Client: The target is a putative MobA-like protein from Flavobacteriaceae.

Target sequence: MKKVAILILSAGASKRMGTPKQLLKWGEETLLENAVSTAVNVENTSLFVVLGANAELIQQKITLNAEALYHKDWEQGLGSSIAFGVRTLQKLDFDGVLIMLADQPFVTSYYLKELINSFNSGEKNIIASRFAGSVGVPAIFSAEYFEDLKKLDTDTGAKHIIKAHFQDVETFQADDLVIDIDTVETYKRAYKIKFNTD

Starting binder: VPKTAEEVLEYAATSKEMLDAYAEFMEYLAEHPEELLEEYARLVRKARRTGDPEEKRAVRRIGYMFEVLNPEKAEEVARLWQ

Here is the predicted structure of the unmutated complex.
């Protein structure tokens, strides 16, 4: 069984939402707490959350059952947040990293377990989600890709690495799971669907 | 006109409007959970019998919607796929 870290990316500002997405109500929790709860239910993993924008406010409002990592250069974008997180994980002797976002609340523990099971088989060293005609996170990268992940910056992202190594990639169809909470309208609609409330 | 479980699952399997498909699925699941699960089980058995890749993809997609909307049924749904 491979030792996998789960890295929840939650460093961005929520410019379109007018409030921090991380703190949006999601049932009895917040969106960020939901992502943590989903990941905690995946056995034999260590859980890390990358914070940046609004990190102090978030940590004042909620207690995370995960190790929080503060990325001061969060404004450099999603790729820089991945690189920052992987630099930390590389010191801790993991076999791979599962990268996921906090604003995709329809991603389930069941789906994450399927990705990890595929990674554990050893047939492919990158396990990625396929949605919206593309590939991306949630995704697992073997530690052999940590050097590539550490090089990500504002101009490159995990998709670049996935495409560059497509022969070592297994994909799972995830169109109905990877629903981004990007607008108030999408949030309200997704909330009503999940919890059957107005 | 009231929809049937078959019509709801067909929409869930084929719609490109994901939130619309979820909304219809959620409404039917709330009122007729056993009918929806029974029709799903029929689709799973058909997909296993035929081995058709499109039918397998559809059944997996519907299974994920169950897992999102009713985690208590998730184990039952998973057992159908074994």
């Amino acid at each position: 069984m491979k030792k996998v870290a789960i890295l929840i990316l939650s460093a961005g500002a929520s410019k379109r939402m007018g409030t921090p997405k991380q703190l949006l109500k999601w049932g009895e929790e917040t969106l960020l707490e939901n992502a943590v709860s989903t990941a905690v239910n995946v056995e034999n993993t260590s859980l890390f959350v990358v914070l940046g924008a609004n990190a102090e406010l978030i940590q004042q409002k909620i207690t995370l059952n995960a190790e929080a990592l503060y990325h001061k250069d969060w404004e450099q974008g999603l790729g820089s947040s991945i690189a920052f997180g992987v630099r930390t994980l590389q010191k801790l002797d993991f076999d791979g990293v599962l990268i996921m976002l906090a604003d995709q609340p329809f991603v389930t523990s069941y789906y994450l377990k399927e990705l990890i099971n595929s990674f554990n088989s050893g047939e492919k060293n990158i396990i990625a989600s396929r949605f919206a005609g593309s590939v991306g996170v949630p995704a697992i990268f073997s530690a052999e890709y940590f050097e590539d992940l550490k090089k990500l910056d504002t101009d490159t992202g995990a998709k670049h690495i996935i495409k560059a190594h497509f022969q070592d990639v297994e994909t799972f169809q995830a169109d109905d799971l990877v629903i981004d909470i990007d607008t108030v309208e999408t949030y309200k609609r997704a909330y009503k669907i999940k919890f059957n409330t107005d | 006109v009231p929809k049937t479980a078959e019509e709801v699952l067909e929409y869930a399997a084929t719609s490109k409007e994901m939130l619309d498909a979820y909304a219809e699925f959620m409404e039917y699941l709330a009122e007729h959970p056993e009918e929806l699960l029974e029709e799903y089980a029929r689709l799973v058995r058909k997909a296993r019998r035929t081995g058709d890749p499109e039918e397998k993809r559809a059944v997996r997609r519907i299974g994920y919607m169950f897992e999102v909307l009713n985690p208590e049924k998730a184990e039952e749904v998973a057992r159908l796929w074994q």

Consultant: The structures and outcomes here are all computed predictions, untested by experiment.

Client: The binder's Val68 rests against target Phe106 and makes a backbone hydrogen bond to Lys194. By your best estimate, does V68D strengthen, weaken or preserve binding?

Consultant: Weakens it greatly, by this estimate. The mutant has no reliable bound arrangement, probably because a charged carboxylate is costly to bury against an aromatic ring. The starting design remains the baseline.

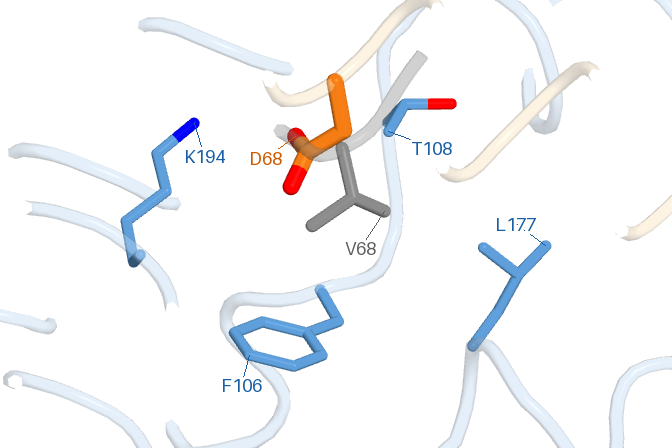
V68D overlaid on the baseline pose near target Phe106 and Lys194, with the old side chain gray, the new one orange and target residues blue. Only one of the repeated predictions is pictured each time, with dashes for its possible hydrogen bonds; some don't hold up in repeat predictions, and the text doesn't count them.

Client: Binder Tyr64 contacts target Tyr111 and Leu177 and hydrogen-bonds to Glu114. Is Y64H a predicted upgrade or downgrade?

Consultant: A large predicted upgrade, and the new baseline. Histidine keeps target Leu177 and now touches and hydrogen-bonds to Asp176. Hydrogen bonds also appear from binder Leu19 to target Arg189 and binder Arg60 to target Gln173. The smaller polar ring may fit better beside the aspartate.

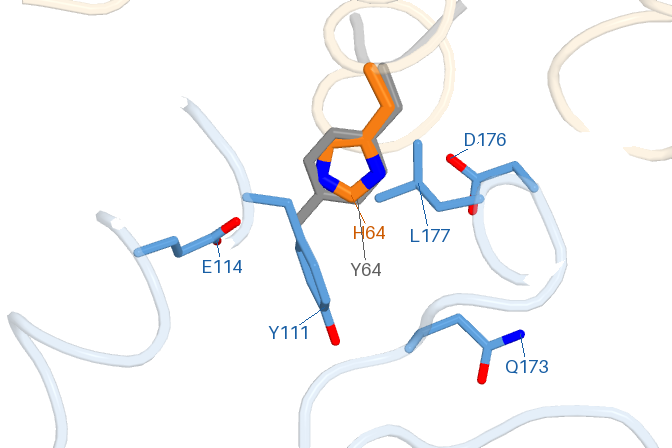
Y64H with target Tyr111, Glu114, Asp176 and Leu177.

Client: Binder Asp20 forms a salt bridge with target Arg189. D20A: good idea or bad idea?

Consultant: Neither, really. Predicted binding holds steady, and the baseline stays. Alanine only grazes the arginine, and the new hydrogen bonds from binder Leu19 and Arg60 disappear. The bridge may add little because water competes for both charges.

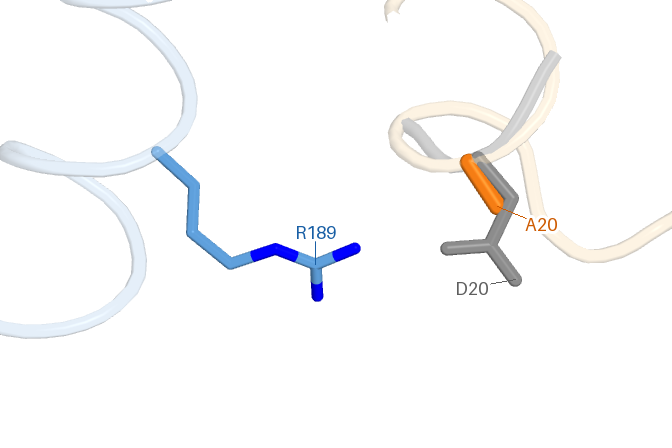
D20A beside target Arg189.

Client: Binder Arg60 pairs with target Glu114, leans on Phe172 and hydrogen-bonds to the Gln173 backbone. Does R60K strengthen, weaken or preserve modelled binding?

Consultant: Preserves it, by this estimate, so arginine stays. Lysine retains only the salt bridge, while binder His64 gains contact with target Tyr111. Positive charge seems to be what counts here.

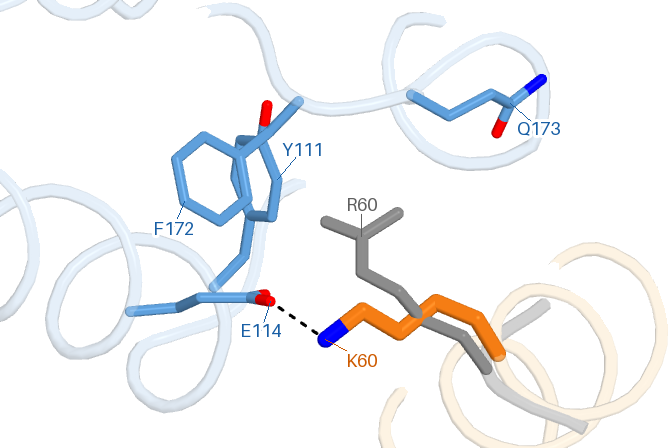
R60K with target Glu114, Phe172 and Gln173.

Client: Binder Tyr22 nestles among target Phe106, Asp176, Ile179 and Ile193, hydrogen-bonding to the Asp176 backbone. Is Y22Q an upgrade or a downgrade?

Consultant: A large predicted downgrade, so it is dropped. Glutamine keeps the hydrogen bond and still reaches target Phe106 and Ile193, but stops packing against Asp176 and Ile179. The ring's broad surface probably supplies what the hydrogen bond alone cannot.

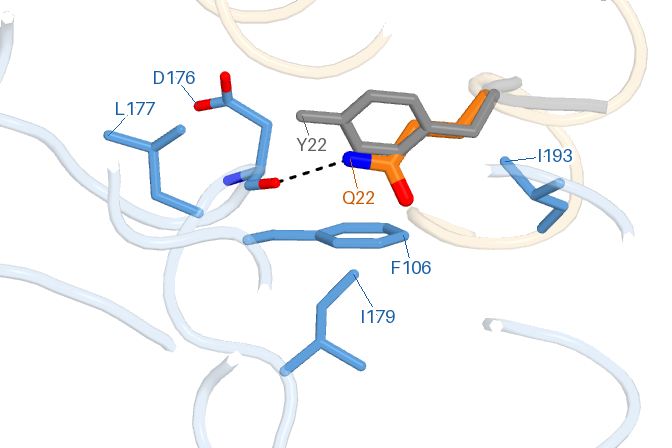
Y22Q among target Phe106, Asp176, Ile179 and Ile193.

Client: Binder Tyr40 has no lasting target contact, and binder Glu75 just brushes target Tyr110. Y40F with E75D: good idea or bad?

Consultant: Good idea; predicted affinity rises, and both join the baseline. Binder Phe40 still makes no lasting contact, while Asp75 hydrogen-bonds to target Tyr110 through backbone and side chain. The shorter acid may sit better against that tyrosine, but neither mutation appears alone, so the credit is unresolved.

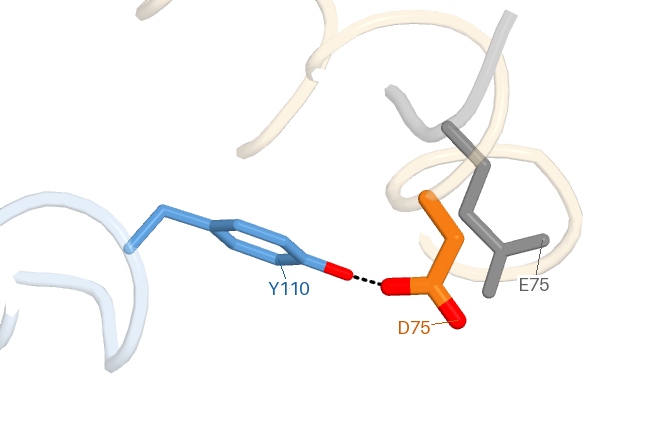
E75D beside target Tyr110.

Client: Binder Leu19 lies against target Ile179, Arg189 and Ile193. What is your estimate for L19V: stronger, weaker or unchanged binding?

Consultant: Weaker, by this estimate, so leucine stays. Valine touches target Arg189 but neither isoleucine, and is probably too short to span this hydrophobic patch.

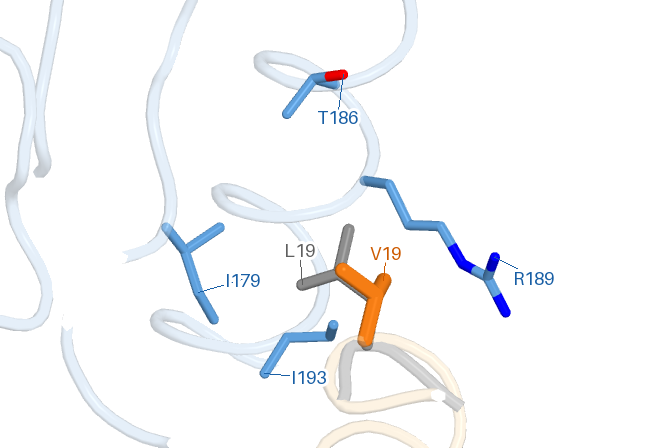
L19V with target Ile179, Arg189 and Ile193.

Client: Binder Tyr22 and Val68 both touch target Phe106, with the tyrosine also covering Asp176, Ile179 and Ile193. Is Y22K with V68W an upgrade or a downgrade?

Consultant: A steep predicted downgrade, and neither is kept. Binder Trp68 adds contacts with target Thr108 and Ile193 and a hydrogen bond to the Pro105 backbone. Binder Lys22 loses the packing against target Asp176 and Ile179. That loss may outweigh the additions, though this mutant cannot separate them.

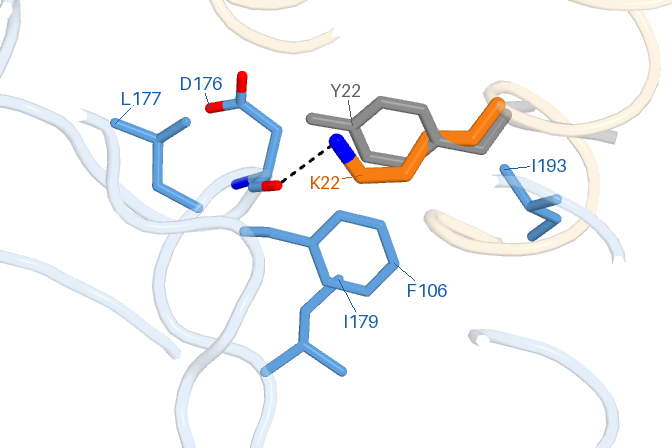
Y22K in the double mutant, with target Phe106, Asp176, Ile179 and Ile193.

Client: And Y22K alone, replacing the ring in that same target pocket: good idea or bad?

Consultant: Bad idea; predicted binding drops sharply, and tyrosine stays. Like glutamine, lysine keeps the backbone hydrogen bond but no longer packs against target Asp176 or Ile179, suggesting a slim polar chain cannot fill the space. This mutation suffices for a large loss, leaving the effect of V68W itself unknown.

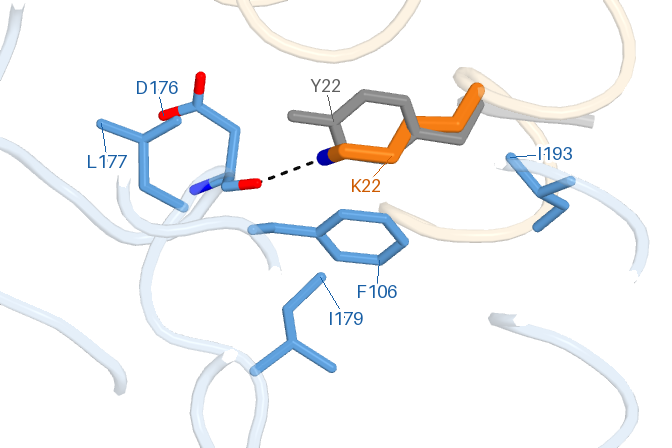
Y22K alone, with target Phe106, Asp176, Ile179 and Ile193.

Client: Binder Met18 lies across target Asp175 and Asp176, and binder Met65 skims the latter. Would M18G with M65E strengthen, weaken or preserve predicted binding?

Consultant: Weaken it greatly, by this estimate, so the baseline stands. No dependable complex emerges. Glycine removes a packing side chain and may loosen the helix, while glutamate may repel target Asp176. Either or both could be responsible.

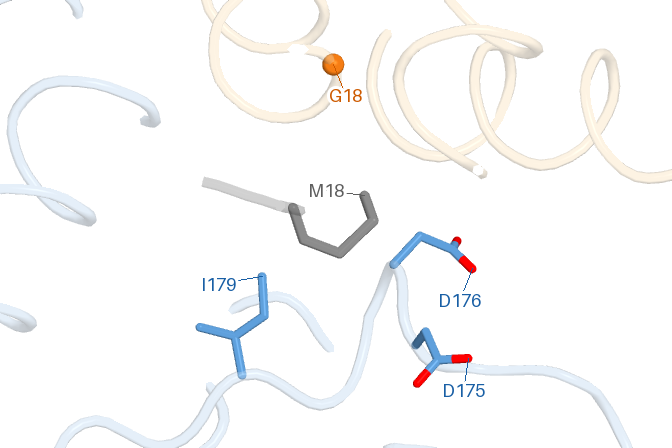
M18G overlaid on the baseline pose near target Asp175, Asp176 and Ile179.

Client: In the current baseline, binder His64 touches target Tyr111, Asp176 and Leu177 and hydrogen-bonds to Glu114 and Asp176. Binder Glu67 rests on target Tyr110. Is H64R with E67F an upgrade or a downgrade?

Consultant: A large predicted downgrade, and both are discarded. Yet binder Arg64 forms salt bridges with target Glu114 and Asp176, and binder Phe67 still meets target Tyr110, so their contacts don't explain it. Binder Arg60 loses target Phe172 and Gln173, and binder Ala74 loses target Tyr110. Perhaps one or both larger side chains displace their neighbours.

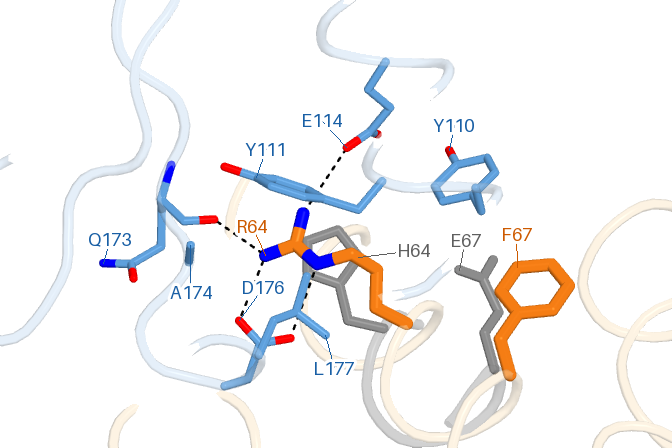
H64R and E67F with target Tyr110, Tyr111, Glu114 and Asp176.

Client: Binder Arg61 touches target Asp176, and binder Asp75 hydrogen-bonds to target Tyr110. R61K with D75N: good idea or bad?

Consultant: Bad idea; predicted binding drops, so neither carries forward. Lysine keeps the contact with target Asp176, but binder Asn75 and Ala78 both come away from target Tyr110. That points toward D75N, without ruling out R61K.

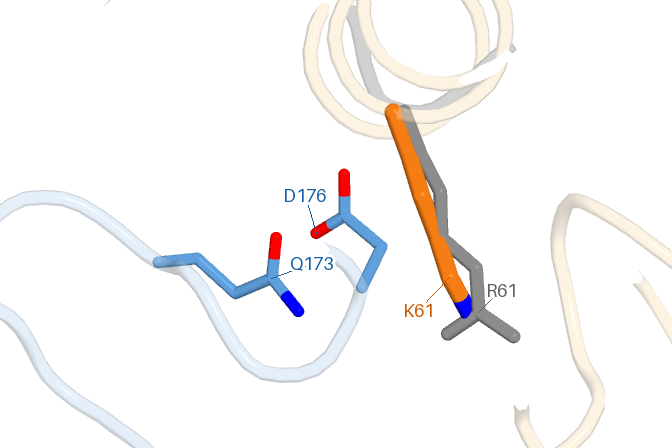
R61K with target Gln173 and Asp176.

Client: Gln82, at the binder's C-terminus, only grazes target Glu114. Do you expect Q82R to strengthen, weaken or preserve binding?

Consultant: Strengthen it, by this estimate, and it joins the baseline. Arginine forms a salt bridge with target Glu114 and lies against Tyr110, although binder His64 gives up its hydrogen bond to that glutamate. A long, positive side chain seems well suited to an acid beside an aromatic ring.

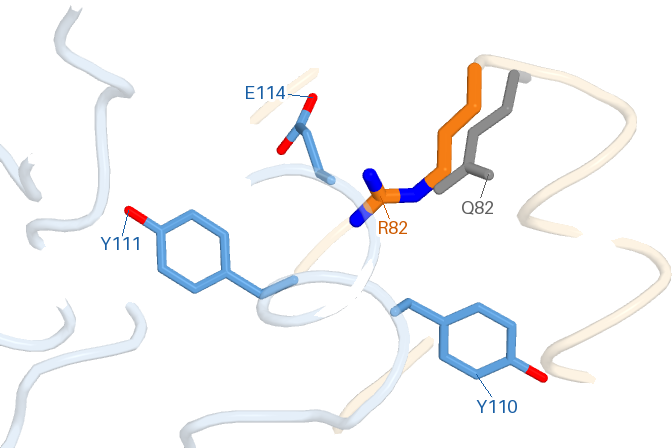
Q82R with target Tyr110, Tyr111 and Glu114.

Client: Binder Val1 makes no persistent contact with the target. Is V1M an upgrade or a downgrade?

Consultant: Neither; a predicted sideways move, and valine stays. Methionine doesn't engage the target either, presumably because this end lies away from the interface.

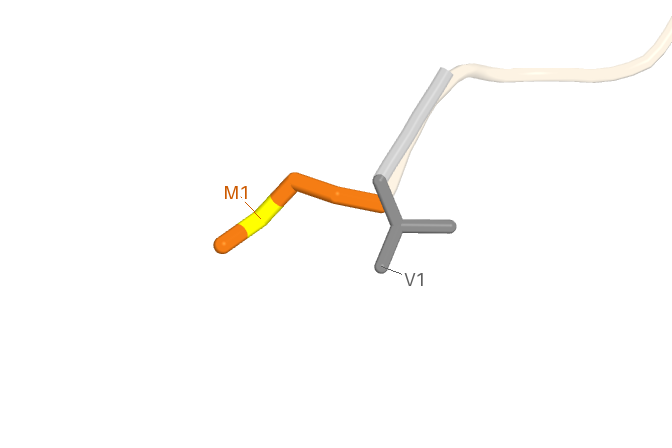
V1M, with no target residue close enough to draw.

Client: Binder Arg60 now pairs with target Glu114 and leans on Phe172. R60E: good idea or bad?

Consultant: Bad idea; predicted binding falls steeply, and arginine stays. The mutant cannot be placed on the target with confidence. Since lysine is tolerated here, repulsion between the new glutamate and target Glu114 is the likely cause.

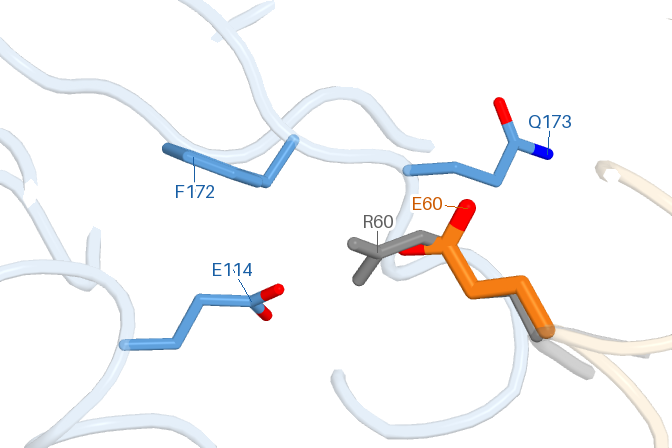
R60E overlaid on the baseline pose near target Glu114, Phe172 and Gln173.

Client: Which design ranks best overall?

Consultant: The one carrying Y40F, Y64H, E75D and Q82R. It ranks far above the start, with a confidently predicted interface.

Its sequence: VPKTAEEVLEYAATSKEMLDAYAEFMEYLAEHPEELLEEFARLVRKARRTGDPEEKRAVRRIGHMFEVLNPEKADEVARLWR

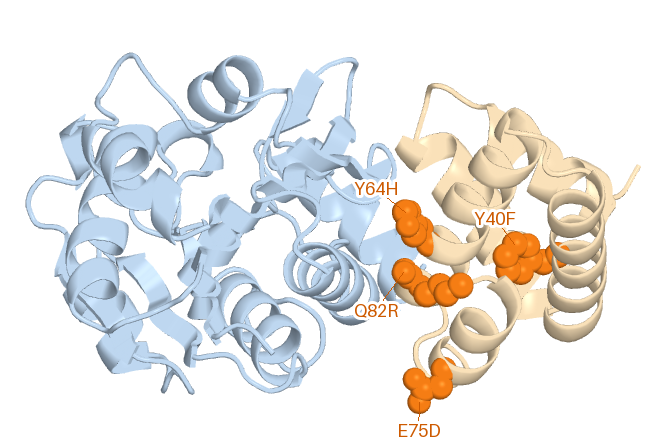
The final complex, with the target pale blue, the binder pale orange and side chains that differ from the start as orange spheres.

Client: So what does this target want from a binder?

Consultant: The predictions favor hydrophobic cover over target Phe106, Ile179 and Ile193. On the binder, that means an aromatic ring at 22, leucine's reach at 19 and a nonpolar residue such as valine at 68.

Around that patch, they favor matched polar groups: histidine at binder position 64 facing target Asp176, and a positive charge at 60 plus arginine at 82 facing target Glu114. Binder Asp75 against target Tyr110 also looks useful, though the evidence comes only from paired mutations. Binder positions 1 and 20 tolerate the replacements tried.

They disfavor acids at binder positions 60 and 68, flexible polar chains at 22 and a shorter chain at 19, along with the pairs M18G with M65E, H64R with E67F, and R61K with D75N. An extra salt bridge does not guarantee better predicted binding; charges appear to help most when the surrounding packing stays intact.